Design review of a minibinder against an archaeal PRC-barrel domain-containing protein

Target sequence: MKITNPHDLVGKEVYDANGNVIGKIDKCWKSWNEEYPGWFFGIKPNEATRDTWFRGTHKLVPIYSDYIKEVTDHVTLNRTTEQLGHFWNRAVPFGTTTYPTDQLVDMPIYDKNHSRVGTFYGWVESDGTYKQYGCFVDPYLCDTWNLPHNAIMPLPPNYFYQVTDTITLDRTLDELREYWQKQYRFK

Starting binder sequence: MPDIKKIVKDFYRSLAVEGEEEGSDDSEDLESDMLIAIFILQVGGVDNYFKNKKILNKFKEVIEMLKGEKLTETEQEELNQMERILKDYERRQ

Predicted structure:
């Protein structure tokens, strides 16, 4: 979600996607990364959330502005506490983190609506400056979108919604198409 | 005497634009500061941050200092993640 005044979120209670209270926004930081613009927020988790969903005794846990679904008198996230705990206990998968690429290779990938996107490839370079995860786009989508067969497209780590025996993204096929049209010639 | 908690906190604060930190930070929790640093690096792109040699050198310094500390199980797991981030970056260079 685009946040116009992120400092106003500090002190607001945070609800997960199921309506469970997680804690409160304690602080924010602006990303200086122009490819991932937005804000990071530190949540001070309440005792119940910490005790139920995290191994550690973290006093502060991070989110990114894309995880925010709605801001009213409180902040509502588009992820459940279990999904957030998966990231926080394992770090966001990128490279040699909690989800090394060899653990993800060949996993099927689904969009937000459970439509097939493709399979996990491994590393790709974006703009020649850094590496991201990559996806073999499904042959049907390649035909529909006029992509070369065996097209490999980048997957930013913050698109990952859940990793089980499959990868589920927090983006629709239409959102992925728009993103990849901008990156069609990436390498 | 260098304080590892302060050094880790100073590191992730170096990733913020124009020092846009808000709120009272009374966290002296090393595992939270390490998690925040890892999260920002991963979401914002390791290569993008590390093209700034000052940030890269600070990250290396933080890793070396953490190796000299007695860490909890969670902190050790987070250190292992930081080491993997650095090794993967150096392999790509």
């Amino acid at each position: 979600m685009k946040i116009t005044n992120p400092h106003d979120l500090v002190g607001k209670e945070v609800y997960d996607a199921n309506g469970n209270v997680i804690g409160k926004i304690d602080k924010c930081w602006k990303s200086w990364n122009e490819e991932y613009p937005g804000w990071f927020f530190g949540i001070k988790p309440n005792e119940a959330t910490r005790d139920t969903w995290f191994r550690g005794t973290h006093k502060l846990v991070p989110i990114y502005s894309d995880y925010i679904k709605e801001v009213t008198d409180h902040v509502t996230l588009n992820r459940t506490t279990e999904q957030l705990g998966h990231f926080w206990n394992r770090a966001v998968p990128f490279g040699t983190t909690t989800y090394p690429t060899d653990q993800l290779v060949d996993m099927p990938i689904y969009d937000k609506n459970h439509s097939r996107v493709g399979t996990f490839y491994g590393w790709v370079e974006s703009d020649g400056t850094y590496k991201q995860y990559g996806c073999f786009v499904d042959p049907y989508l390649c035909d529909t979108w006029n992509l070369p067969h065996n097209a490999i497209m980048p997957l930013p780590p913050n698109y990952f919604y859940q990793v089980t025996d499959t990868i589920t993204l927090d983006r629709t096929l239409d959102e992925l198409r728009e993103y990849w049209q901008k990156q069609y010639r990436f390498k | 005497m260098p304080d590892i908690k302060k050094i880790v906190k100073d590191f992730y604060r170096s990733l913020a634009v124009e020092g846009e930190e808000e709120g009272s930070d009374d966290s002296e929790d090393l595992e939270s500061d390490m998690l925040i640093a890892i999260f920002i690096l991963q979401v914002g792109g390791v290569d993008n941050y590390f093209k700034n040699k000052k940030i890269l050198n600070k990250f290396k310094e933080v890793i070396e200092m953490l190796k000299g500390e007695k860490l909890t199980e969670t902190e050790q797991e987070e250190l292992n993640q930081m080491e993997r981030i650095l090794k993967d970056y150096e392999r790509r260079q």

All structures and binding effects here are model predictions, and experiments might show otherwise.

1. The first round made the binder mutations Q42M+E78D. If they went ahead, the starting design would be matched in predicted binding, so it stayed as the current lead. Q42 had only grazed target T97 and P157, and M42 found no lasting partner. D78 traded a hydrogen bond to target H58 for a salt bridge with target R90, plausibly an even exchange.

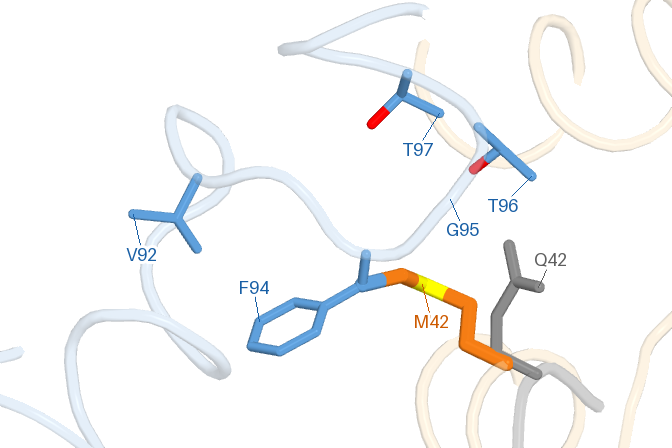
Q42M near target V92, F94 and T97, with the old side chain gray, the new one orange and target residues blue. Only one of the repeated predictions is pictured each time, with dashes for its possible hydrogen bonds; the description keeps to bonds found in a majority of the models.

2. The F39V+I40M variant was predicted to be a far worse binder than the current lead. In binder helix 2, F39 had rested against target F40, P62, I63, Y64 and Y67, with I40 also touching target F40. The variant could not be placed reliably. Valine probably left much of this hydrophobic patch uncovered, although I40M may have contributed.

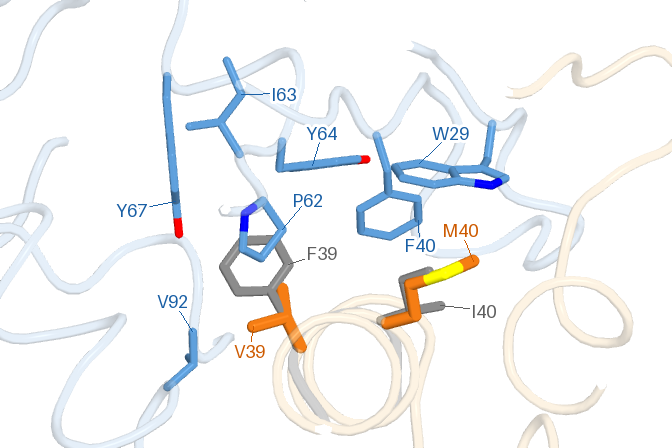
F39V+I40M laid onto the earlier design's pose, with target F40, P62, Y64 and Y67.

3. The computed affinity of E20F+L35W+I36F came out behind that of the current lead. In the binder's loop, F20 lay against target K27, giving up glutamate's contacts with target H7 and W39. In helix 2, W35 and F36 both lost target P62. The binder shifted, and despite some new contacts, V17 and S32 lost their hydrogen bonds to the backbone of target K30 and L60. The added bulk may have unseated it.

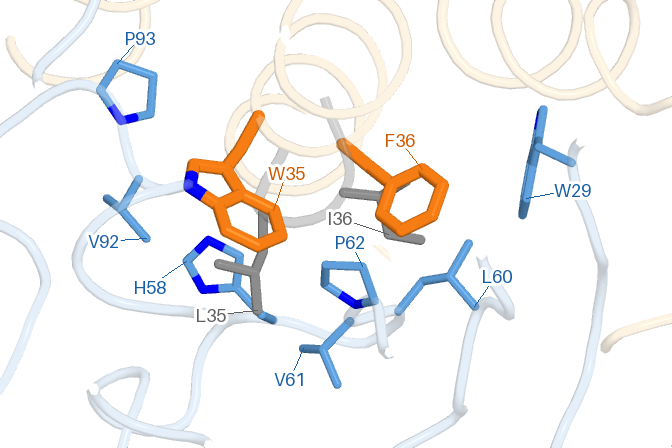
L35W+I36F among target W29, H58, L60, P62 and V92.

4. Had R91S been adopted, the current lead would have been equalled in modelled binding, and the mutation was not kept. Neither side chain at this helix 5 position held on to the target. Elsewhere, binder I40 took over from Y12 in touching target W29.

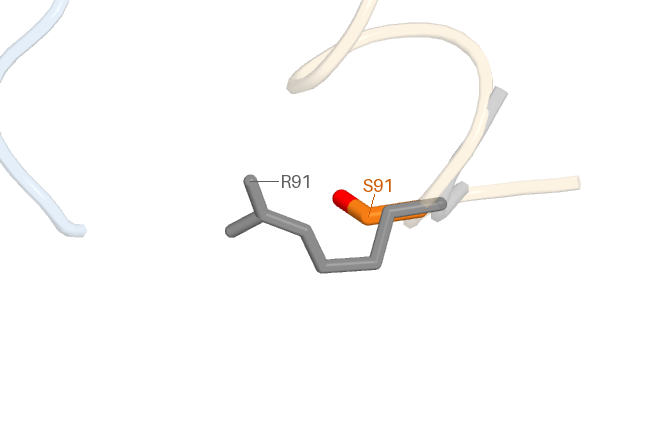
R91S with the old binder laid onto the new pose and no target residue close enough to draw.

5. The I36W variant was a far worse predicted binder than the current lead. I36 had fitted against target W29, L60 and P62, whereas tryptophan left no dependable binding arrangement. As a single mutation, it suggested that this hydrophobic site had too little room for a large, rigid ring system.

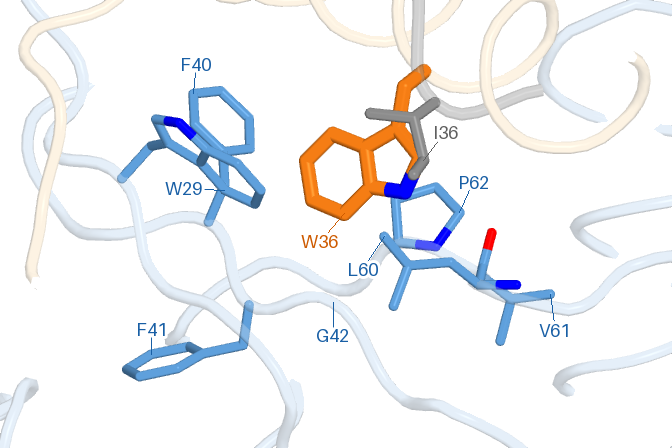
I36W with target W29, F40, G42, L60 and P62.

6. Set against the current lead, N48L came out even in expected affinity and was left aside. In helix 3, N48 had just brushed target N33. Leucine settled against target N33 and E35, and binder E28 reached target L60. A hydrophobic side chain presumably earned little from such polar neighbours.

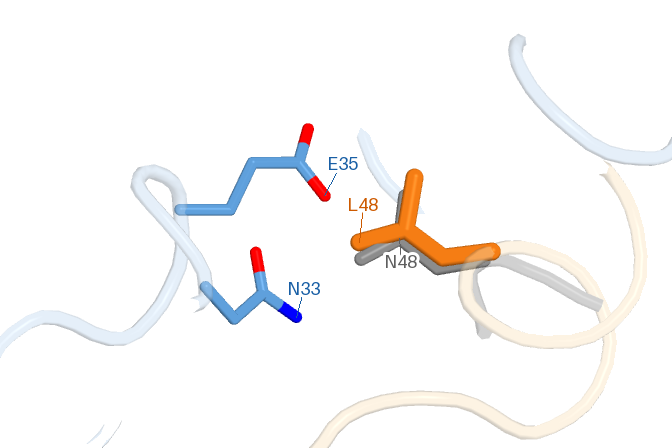
N48L beside target N33 and E35, with the old binder laid onto the new pose.

7. With G23T in place, the current lead would have been matched in the predictions, so glycine stayed. This loop residue had skimmed target D26, while threonine made no stable contact. Binder E20 also lost its hydrogen bond to target H7, apparently at little cost.

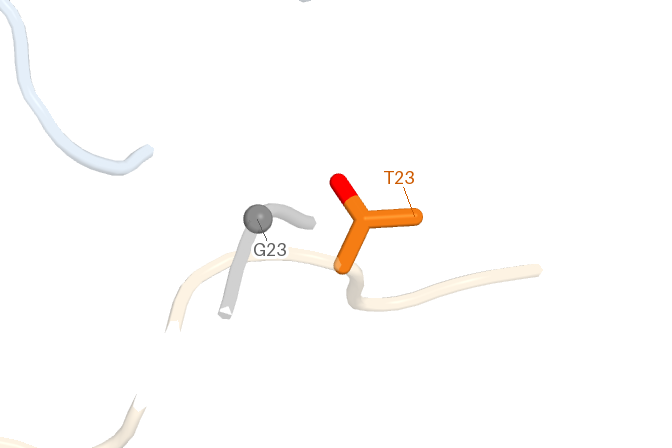
G23T with the old binder laid onto the new pose and no target residue within drawing range.

8. The L15K+E21I variant was modelled to be about as good a binder as the current lead and was not carried forward. K15 lost the backbone hydrogen bond from helix 1 to target W32, and position 21 stayed peripheral. The binder moved, breaking the hydrogen bonds from V17 to target K30 and from E20 to target H7. The contacts did not explain why these losses were tolerated.

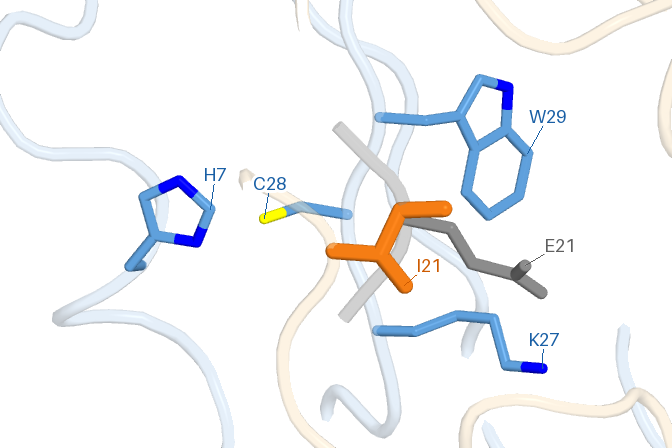
E21I near target H7, K27, C28 and W29.

9. The predicted affinity of A16L+Q81E came out ahead, and this variant became the current lead. In the loop after helix 1, A16 had touched only target W29, but leucine also reached target F40. Nearby, binder E21 gained a hydrogen bond to target W29 and E22 paired backbones with target C28, though E20 lost its bond to target H7. Position 81 remained marginal. Fuller coverage of the aromatic pair seemed the likelier cause, but the mutations were not separated.

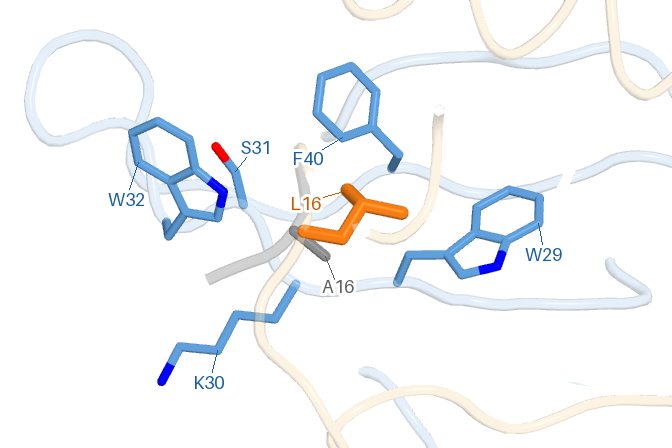
A16L with target W29, W32 and F40, the old binder laid onto the new pose.

10. If L16G+E73R+R92K went ahead, the current lead would remain the better predicted binder. Glycine removed the side chain covering target W29 and F40, and the binder shifted. In helix 5, R73 lost a faint contact with target R55, now a like charge, and K92 gave up arginine's packing against target K182 and Q183. Any of these could have mattered.

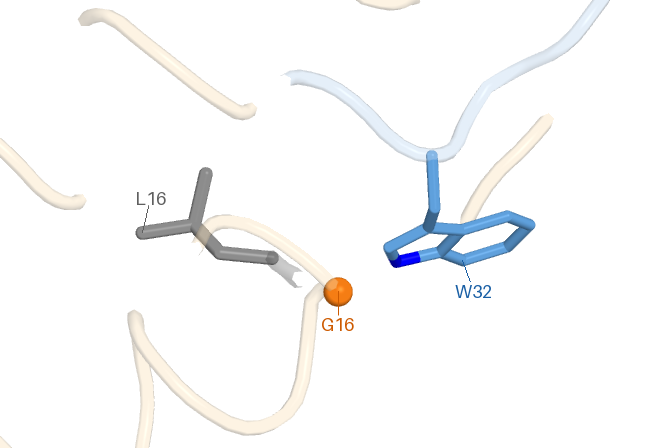
L16G near target W32, with the old binder laid onto the new pose.

11. The Y12R+T74V+R92Y variant was computed to be a better binder than the current lead and replaced it. In helix 1, R12 lay against target W29 as tyrosine had, and arginine can suit such a ring through cation–π attraction. V74 stayed at the fringe near target R55 and H58, while Y92 left target K182 and Q183 and only grazed Q132. Binder V43 picked up target N158. These contacts gave no clear account of the gain.

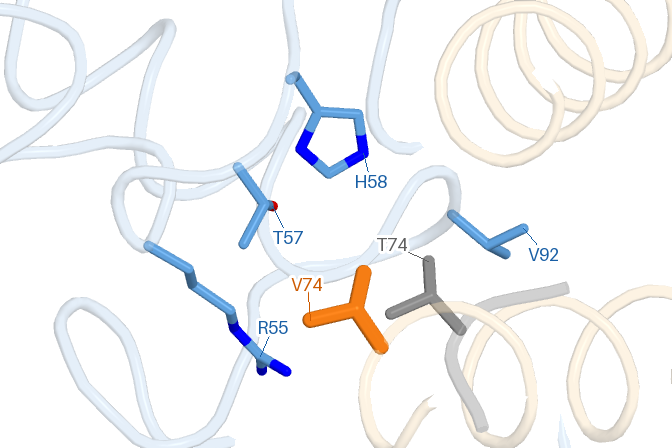
T74V near target R55, T57, H58 and V92.

12. In modelled affinity, E31L+F39R+R91Y fell far behind the current lead, and no trustworthy complex emerged. Leucine could not reproduce the side-chain hydrogen bonding of E31 with target T57 and H58. Arginine brought a charge to the largely aromatic patch that F39 had filled. Since R91 had scarcely met the target, the helix 2 mutations were the likelier causes.

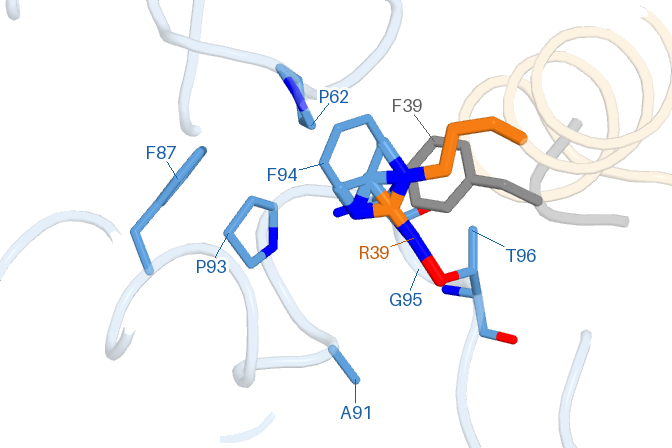
F39R with target P62, F87, A91 and F94.

13. Had S14E+I36T+I55R been adopted, the current lead would have been by far the better binder in the predictions. E14 lost a backbone hydrogen bond to target W32, and R55 in binder helix 4 lost isoleucine's packing on the same residue. The smaller, polar T36 kept target W29 but not L60 or P62. The binder shifted, taking V17 off target K30 and E22 off target H7. Thinner hydrophobic contact at both sites probably contributed.

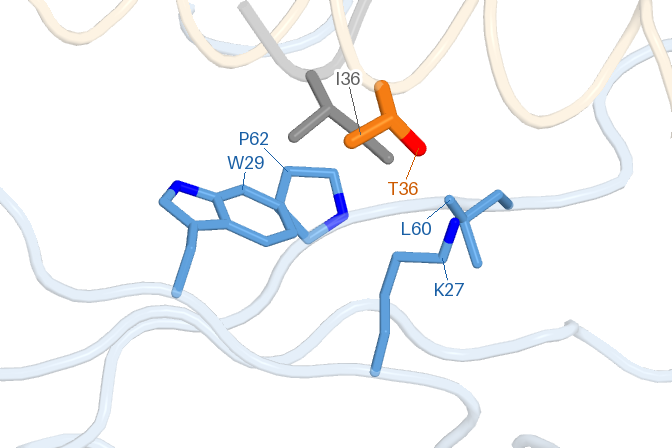
I36T with target K27, W29, L60 and P62.

14. The L16F variant was a worse predicted binder than the current lead. Phenylalanine kept target W29 but missed F40. Despite new contacts from binder I40, N48 and Y49, R12 left target W29 and E31 lost its hydrogen bonds to target T57 and H58. Together with the alanine and glycine variants, this suggested that position 16 depended on leucine's size and shape as well as its hydrophobicity.

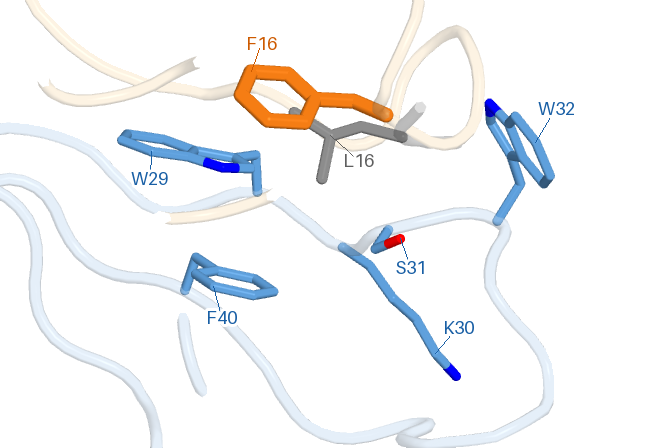
L16F beside target W29, K30, W32 and F40.

15. The expected affinity of R84E came out far behind that of the current lead. In helix 5, R84 had lain against target Y130, whereas glutamate found no steady partner. Binder Y49 also lost its hydrogen bond to target N33, while E22 gained contact with target V10. A long, positive side chain probably suited the tyrosine ring better than a short acid, though the contacts only partly explained so large a drop.

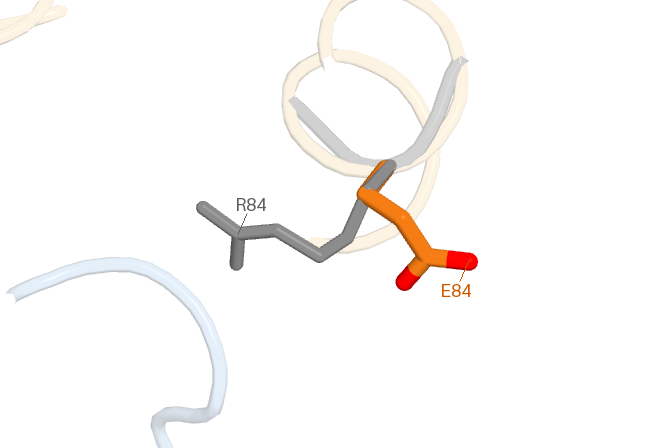
R84E with the old binder laid onto the new pose and no target residue near enough to show.

16. With E22Y in place, the current lead was outperformed in computed binding, and the variant succeeded it. Tyrosine gave up glutamate's contacts with target H7, kept the backbone pairing with target C28 and nestled against target C28 and W39. Binder S24 added a backbone hydrogen bond with target D26 and E21 met target K27, while V43 left target N158. The ring may have anchored the loop along the target's strand.

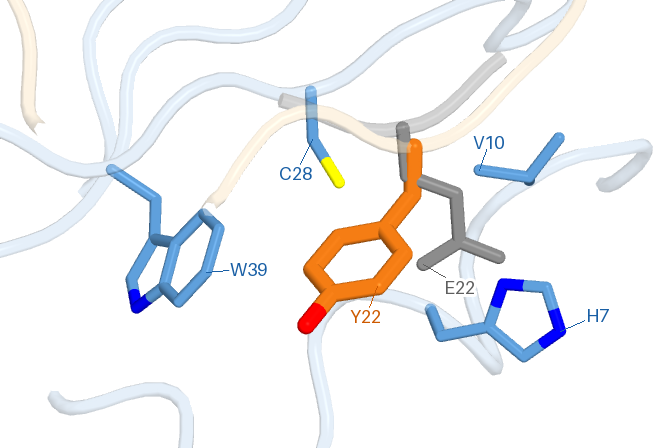
E22Y with target H7, V10, C28 and W39.

17. The E31D+S32R+E77D variant was predicted to be a far worse binder than the current lead and had no reliable placement. S32 had hydrogen-bonded to the backbone of target K59 and L60, where arginine probably lacked room. The shorter aspartates may also have fallen short of target T57 and H58, the partners of E31, and target R55, the salt-bridge partner of E77. Their separate effects remained unknown.

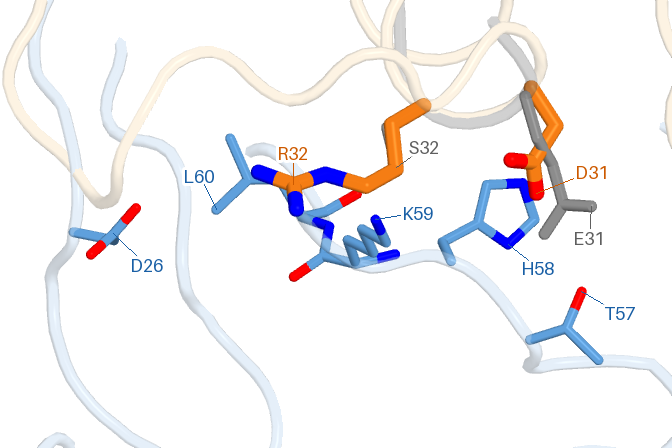
E31D+S32R laid onto the earlier design's pose, with target T57, H58, K59 and L60.

The best design overall came from round 16. It carried Y12R+A16L+E22Y+T74V+Q81E+R92Y and was predicted to bind far better than the start, with a confidently modelled interface.

Final binder sequence: MPDIKKIVKDFRRSLLVEGEEYGSDDSEDLESDMLIAIFILQVGGVDNYFKNKKILNKFKEVIEMLKGEKLTEVEQEELNEMERILKDYERYQ

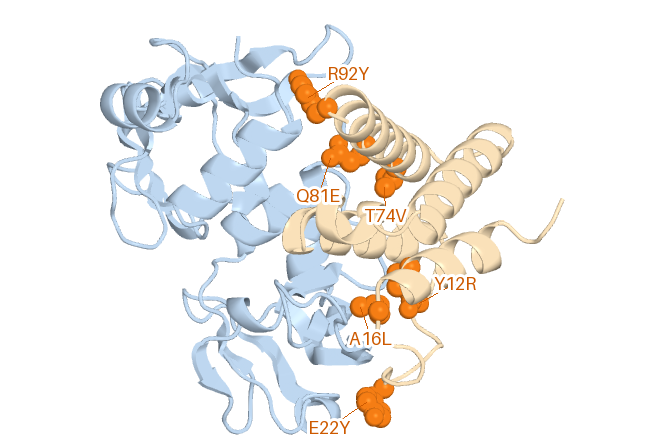
The final complex, with the target pale blue, the binder pale orange and side chains that differ from the start as orange spheres.

Against this target, the predictions favored a closely fitted hydrophobic face on binder helix 2. That meant a medium aliphatic residue at position 36, against target W29, L60 and P62, and an aromatic ring at 39, in the patch around target F40, Y64 and Y67. Beside them, E31 and the small S32 supplied hydrogen bonds to target T57 through L60. Of these binder positions, only 36 was tested alone.

In the binder's loop, the predictions favored leucine at 16, spanning target W29 and F40, and tyrosine at 22, against target C28 and W39, with backbone pairing along target D26 to K30. In helix 5 they favored arginine at 84, against target Y130. Positions 23, 48 and 91 each tolerated a substitution without benefit.

The clearest things to avoid, by prediction, were tryptophan at binder position 36, phenylalanine at 16 and glutamate at 84. Combined mutations also argued, less directly, against a small or charged residue at 39, a polar one at 36, bulk at 32 and loss of the contacts with target W32.